Fitting a nanobody to a Methylocystis PIN domain

How can a binder cover oily side chains while accommodating the charged and polar groups beside them? The largely helical site on this PIN domain-containing protein from Methylocystis poses that problem. All structures and binding changes here are computed predictions, not measurements.

Target sequence: MLDTNISSFIIRKASEPLKRHLEKTPPADLSVSVLTEAELRFGVAKTAHATNLARLVENFLSHVAILPWTSEAAAEYALLRCDPAAKGLSLTNMDMLIAAHARAAGAVLVTNDAALLKLAPIMKVVDWTRDS

Starting nanobody: QVQLVESGGGLVQAGGSLRLSCAASRRTEGIAEMAWFRQAPGKEREFVAKIIILKDPTTYGDSVKGRFTISRDNAEYLVYLQMDSLKPEDTAVYYCAAGGWFDVLYPNDEYKYWGQGTQVTVSS

In silico complex, binder last:
Amino acid sequence: MLDTNISSFIIRKASEPLKRHLEKTPPADLSVSVLTEAELRFGVAKTAHATNLARLVENFLSHVAILPWTSEAAAEYALLRCDPAAKGLSLTNMDMLIAAHARAAGAVLVTNDAALLKLAPIMKVVDWTRDS
Amino acid sequence: QVQLVESGGGLVQAGGSLRLSCAASRRTEGIAEMAWFRQAPGKEREFVAKIIILKDPTTYGDSVKGRFTISRDNAEYLVYLQMDSLKPEDTAVYYCAAGGWFDVLYPNDEYKYWGQGTQVTVSS
């Protein structure tokens, strides 16, 4: 599961290591939360004269699985928010929702956020913007 | 590396039908989109059809809409171009092409992988 920042890096072609990871990954194995879709569509809606950005966002979204929010994801959010491993991290509510969605889906969360990467003890998380 | 091999080209009379196939080699992971292009002698390469690998949405060039159909077989990594109601103007070398994520996002992006082409000739 790609988070919103990684999705933005793909759209902007902003990372060579990320390109190498994507070249090895079948499209069916790439997913985003519907919450990432919401954030990307908000980014378009708030931007004046966003015709090019809208087209890029639509192209990106047409090539990934968009996973719907579920009751299982809501249960994982409650557990994650109470977990001692998540306490004291600088995570937004949106970051926790996306992380919980990745856990519920049994997906690896792909992110470059240092706070999300510190969740590694309790979930599968990787940074595809780094070679090592 | 992805290698593309086209087949099914040949000679056909106007009004006839032909089916092209494109087989991708091993290492088809990371391919997001496949397409057909054509080039007639002395003309620029023309977009014919494309298919997005996820859920198979399709797009066609204006000159072939309603006559040509692109499809694929997930199990075999095969892409097909069904060409119906063929015209002499459809005479060209037909190329299969494939691109990954970074090959398909922008309008001026080029597909990374190309086949050698197959000749289609439509006689009047």

Each mutant is made from the baseline, the best design so far. Mutated residues always belong to the binder.

Glu33, in CDR1, hydrogen-bonds to target His63. How would you characterise the impact of Glu33Ser on the bound state?

Result: The bound state is predicted to be greatly destabilised. No reliable pose emerges, but serine may be too short to reach the histidine.

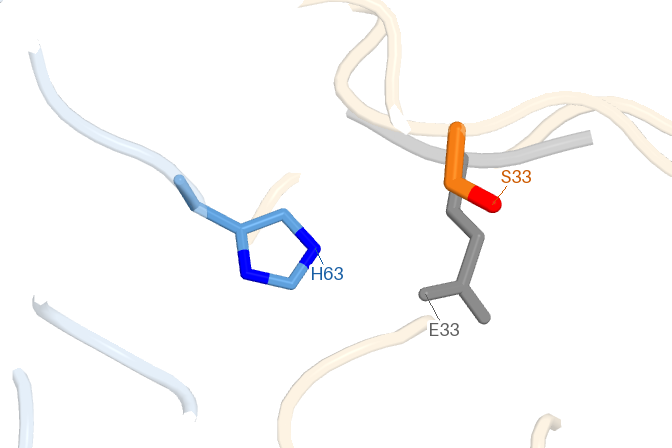
Glu33Ser beside target His63, with the old side chain gray, the new one orange and the target blue. The close-ups each come from a single predicted structure, whose polar contacts are dashed; the discussion ignores those that don't recur across predictions.

Ile52, in CDR2, touches target His63. Phe102, in CDR3, touches target Ile10, Lys13, Lys19 and Leu22, its backbone hydrogen-bonding to Lys13. How would binding shift with Ile52Asn and Phe102Val?

Result: It is predicted to weaken. The pose is uncertain, and either mutation could cost nonpolar packing.

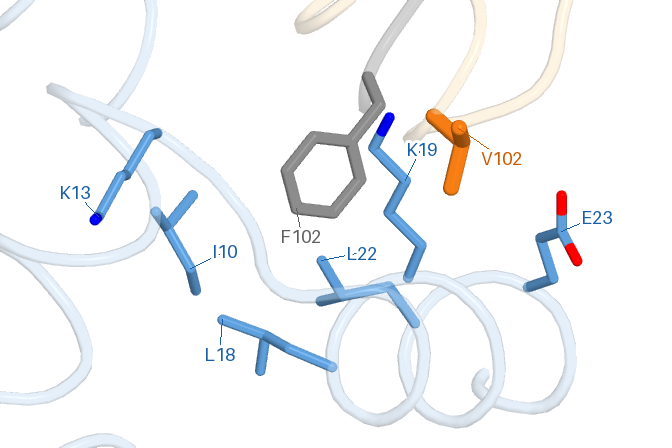
Phe102Val with target Ile10, Lys13, Lys19 and Leu22.

In CDR3, Leu105 lies against target Ile10, Asn59 and Phe60, while Lys112 forms a salt bridge with target Glu23. Would swapping the baseline for the Leu105Lys and Lys112Arg mutant improve our hit?

Result: No, a predicted setback. Placing charge against oily residues may be costly, though the pose is unreliable and neither mutation is tested alone.

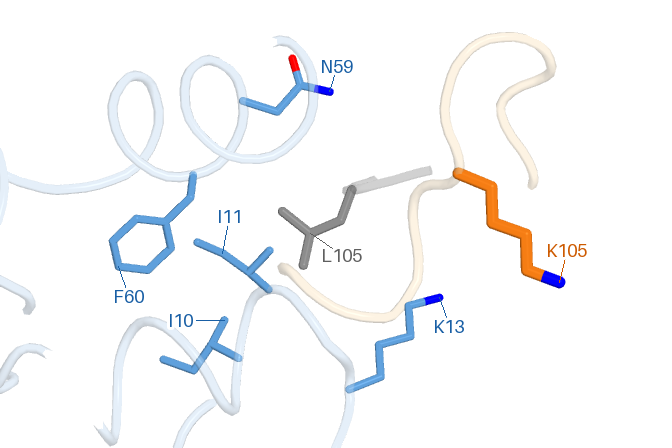
Leu105Lys laid onto the earlier pose, near target Ile10, Asn59 and Phe60.

Phe102 still rests on target Ile10, Lys13, Lys19 and Leu22. What does Phe102Asp alone do to the bound state?

Result: The modelled bound state is destabilised. The geometry is unresolved, but aspartate presumably fails to replace the packing the ring supplies in this baseline.

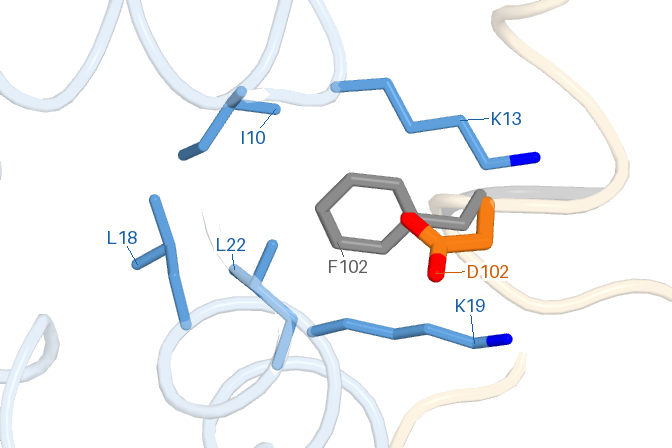
Phe102Asp with target Ile10, Lys13, Lys19 and Leu22.

Gly30, in CDR1, only grazes target Leu22, Glu23 and Thr25. How would binding shift if the binder took on Gly30Leu?

Result: It is expected to strengthen, and this mutant becomes the baseline. Leucine meets target Pro26, probably filling space that glycine leaves empty. Binder Ile52 also reaches target Ser62, and binder Lys55 hydrogen-bonds to the target backbone at Leu61 and Val64. Meanwhile, binder Phe102 lets go of target Ile10 and Lys13.

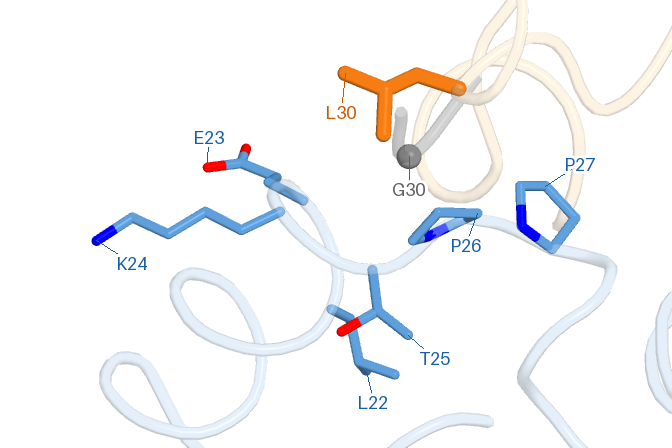
Gly30Leu beside the target stretch from Leu22 to Pro27.

Thr28, in CDR1, has no lasting contact with the target. Would adopting Thr28Ser improve our hit?

Result: No, it is a lateral change in the prediction, so the baseline stays. Binder Lys55 gains contact with target Ser62, but serine also stays off the target, which probably explains the indifference.

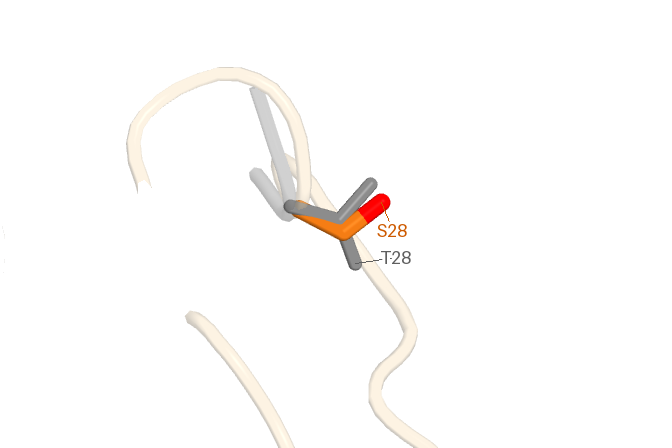
Thr28Ser, with no target residue close enough to draw.

Phe102 now touches target Lys19 and Leu22, and Asp109, in CDR3, forms a salt bridge with target Lys13. How do Phe102Glu and Asp109Lys affect the bound state?

Result: Its computed stability is about the same, and neither is kept. The bridge disappears and glutamate sits near the like charge of target Glu23. A new backbone hydrogen bond from binder Leu105 to target Lys13 may compensate, and the ring may matter less now that it touches less.

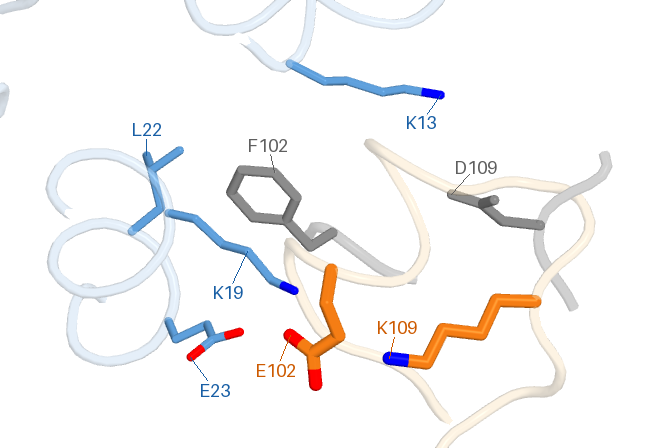
Phe102Glu and Asp109Lys with target Lys13, Lys19, Leu22 and Glu23.

Trp101, in CDR3, spans target Ile10, Leu22, Pro27, Leu30, Phe60, His63 and Val64, hydrogen-bonding to the His63 backbone. Its neighbour Phe102 touches target Lys19 and Leu22. How would binding shift with Trp101Leu and Phe102Ser?

Result: It is predicted to strengthen greatly, and both enter the baseline. Leucine settles against target Leu22, Thr25, Pro27 and Leu30, and serine against target Lys19, Leu22 and Glu23. Binder Leu105 reaches target Leu22, and binder Lys112 regains its bridge to target Glu23. Smaller side chains may let the loop seat better, though the credit belongs to the pair.

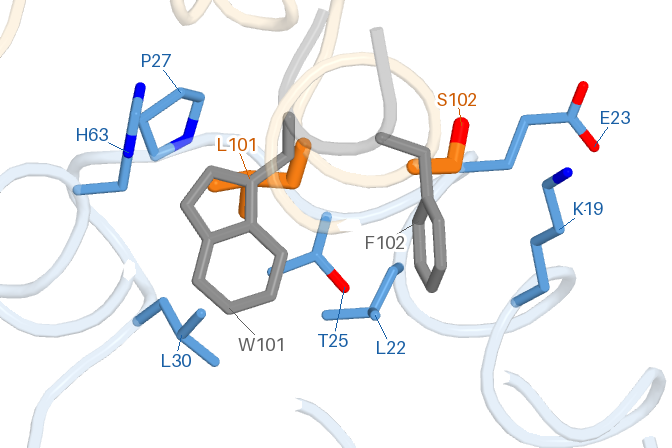
Trp101Leu and Phe102Ser with target Lys19, Leu22, Glu23, Pro27 and Leu30.

Pro57, in CDR2, has no steady partner, and Pro107, in CDR3, just brushes target Leu56. Would the Pro57Ile and Pro107Leu mutant improve our hit?

Result: Yes, a predicted improvement, and both are carried forward. Isoleucine contacts target Ser62, while leucine only skims target Lys19. Binder Tyr106 and Asn108 gain hydrogen bonds to the target's Ser15 backbone and Lys13 respectively, although binder Lys112 loses its bridge. Added packing or loops freed from proline's constraint could be responsible.

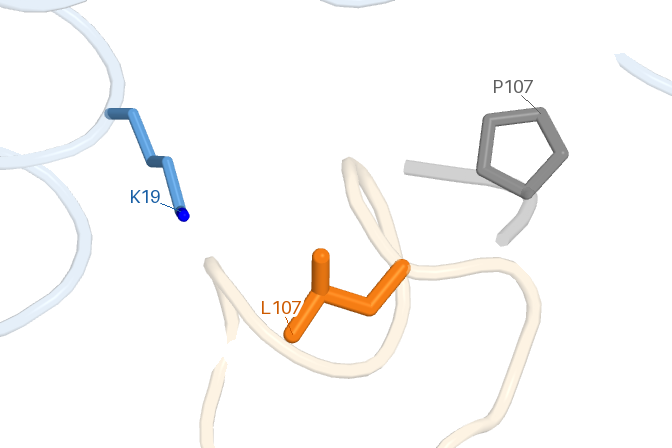
Pro107Leu near target Lys19, with the old binder laid onto the new pose.

Leu101 nestles among target Leu22, Thr25, Pro27 and Leu30. How would you characterise the impact of Leu101Gln on the bound state?

Result: It is predicted to be destabilised. Glutamine hydrogen-bonds to the target's His63 backbone but leaves Leu22 and Thr25, and binder Glu33 and Leu54 lose packing against that histidine. This mostly oily patch seems to prefer a nonpolar partner.

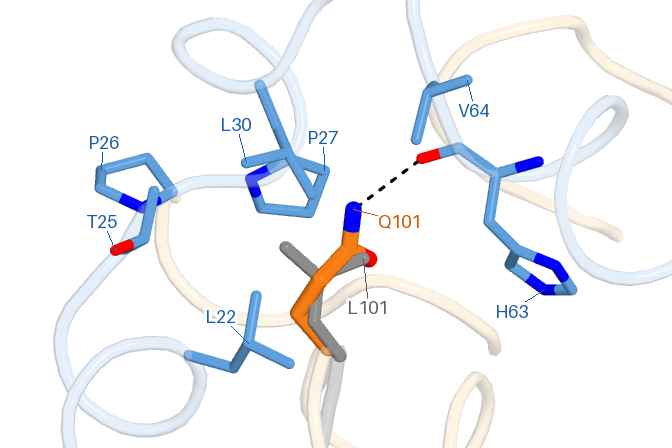
Leu101Gln with target Leu22, Thr25, Pro27, Leu30 and His63.

Leu101 occupies that same patch. Tyr106, in CDR3, lies on target Lys13, Lys19 and Leu22, hydrogen-bonding to the backbone of Ala14 and Ser15. How would binding shift with Leu101His and Tyr106Phe?

Result: It is expected to weaken sharply. Histidine bonds to the target's Thr25 backbone but brings polarity to the patch. Phenylalanine packs against target Ile10, Lys19 and Leu22 but lacks tyrosine's hydroxyl and loses its bonds. Both may contribute.

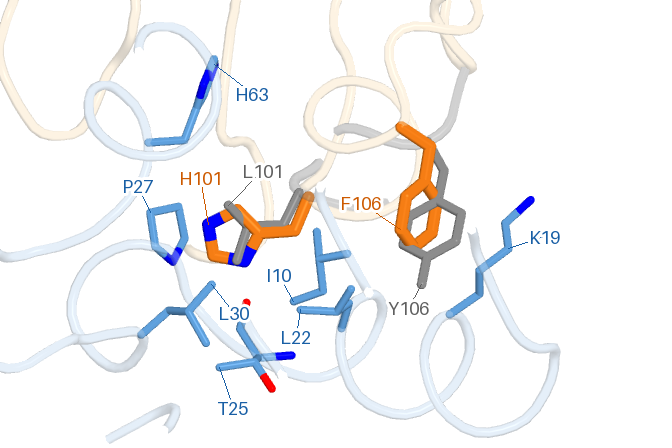
Leu101His and Tyr106Phe with target Ile10, Lys19, Leu22, Thr25 and Pro27.

Val104, in CDR3, touches target His63, and its backbone hydrogen-bonds to target Asn59. Would switching to Val104Ile improve our hit?

Result: No, the computed change is lateral, and valine stays. Isoleucine keeps the histidine contact without the hydrogen bond, while binder Leu105 gains contacts with target Lys13 and Asn59. Gains and losses plausibly cancel.

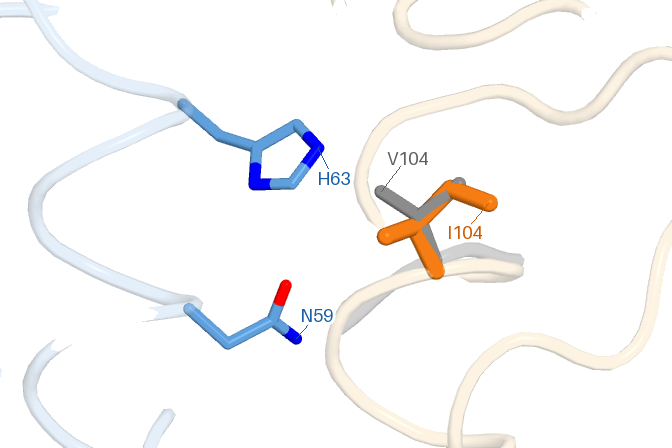
Val104Ile with target Asn59 and His63.

Val104 retains those partners, and Leu105 contacts target Ile10, Phe60 and His63. What do Val104Phe and Leu105Phe do to the bound state?

Result: The modelled complex is destabilised. Binder Phe104 keeps valine's contacts, and Phe105 additionally reaches target Leu22, Leu30 and Val64. However, binder Leu101 loses target Leu22, and binder Tyr106 its bond to target Ser15, suggesting that the rings crowd their neighbours.

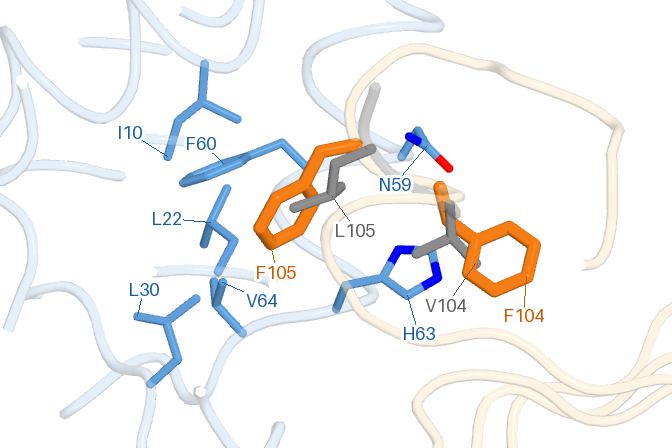
Val104Phe and Leu105Phe with target Ile10, Leu22, Asn59, Phe60 and His63.

Binder Leu30 rests on target Lys24 and Pro26, while Tyr106 bonds to the target backbone at Ala14 and Ser15. How would binding shift with Leu30Asn and Tyr106Leu?

Result: It is predicted to weaken. Asparagine makes only glancing contacts, and leucine touches target Ile10, Lys19 and Leu22 without tyrosine's hydrogen bonds. Either loss could explain the decline.

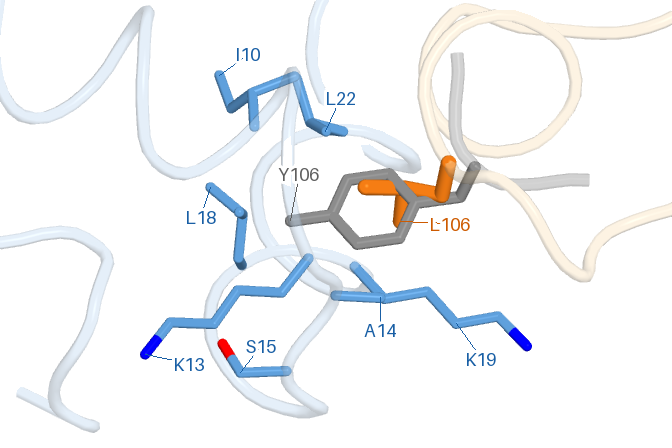
Tyr106Leu with target Ile10, Ala14, Ser15, Lys19 and Leu22.

Lys55, in CDR2, touches target Ser62 and bonds to the backbone of Leu61 and Val64. Ser102 touches target Leu22 and Glu23. Would the Lys55Phe and Ser102Phe mutant improve our hit?

Result: No, a computed setback. Binder Phe55 lies along target Ser62, His63 and Val64 without those bonds, and binder Leu54 loses the latter two partners. Binder Phe102 adds target Lys19. The extra packing apparently cannot repay the losses, though the mutations' effects cannot be separated.

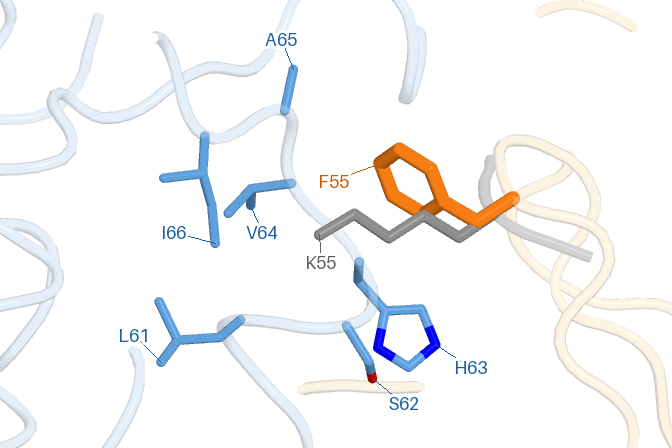
Lys55Phe beside the target stretch from Leu61 to Ile66.

The best design overall carries Gly30Leu, Pro57Ile, Trp101Leu, Phe102Ser and Pro107Leu. Its interface is confidently modelled, and its predicted binding is far better than the starting nanobody's.

Final sequence: QVQLVESGGGLVQAGGSLRLSCAASRRTELIAEMAWFRQAPGKEREFVAKIIILKDITTYGDSVKGRFTISRDNAEYLVYLQMDSLKPEDTAVYYCAAGGLSDVLYLNDEYKYWGQGTQVTVSS

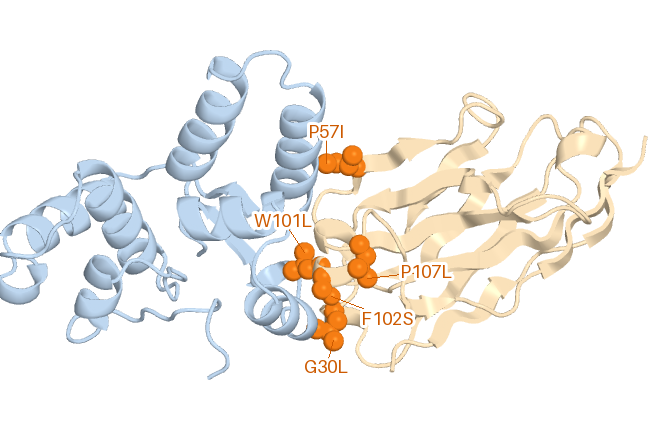
The final complex, with the target pale blue, the binder pale orange and the changed side chains as orange spheres.

What does this target want? The predictions favor medium-sized aliphatic side chains for packing: binder Leu101 on target Leu22, Pro27 and Leu30, binder Leu105 on target Ile10 and Phe60, and binder Leu30 on target Pro26. Binder Ile52, Leu54 and Ile57 cover target Ser62 through Val64. Valine or isoleucine suits binder position 104, and a small serine at 102 works alongside Leu101.

Around this packing, they favor hydrogen bonds from binder Glu33 to target His63, and from binder Lys55 and Tyr106 to the target backbone. They disfavor serine at binder position 33 and polar side chains at 101. On the less certain evidence of paired mutations, they also discourage charge at 105, aromatic rings at both 104 and 105, and removing the hydrogen-bonding groups at 55 or 106.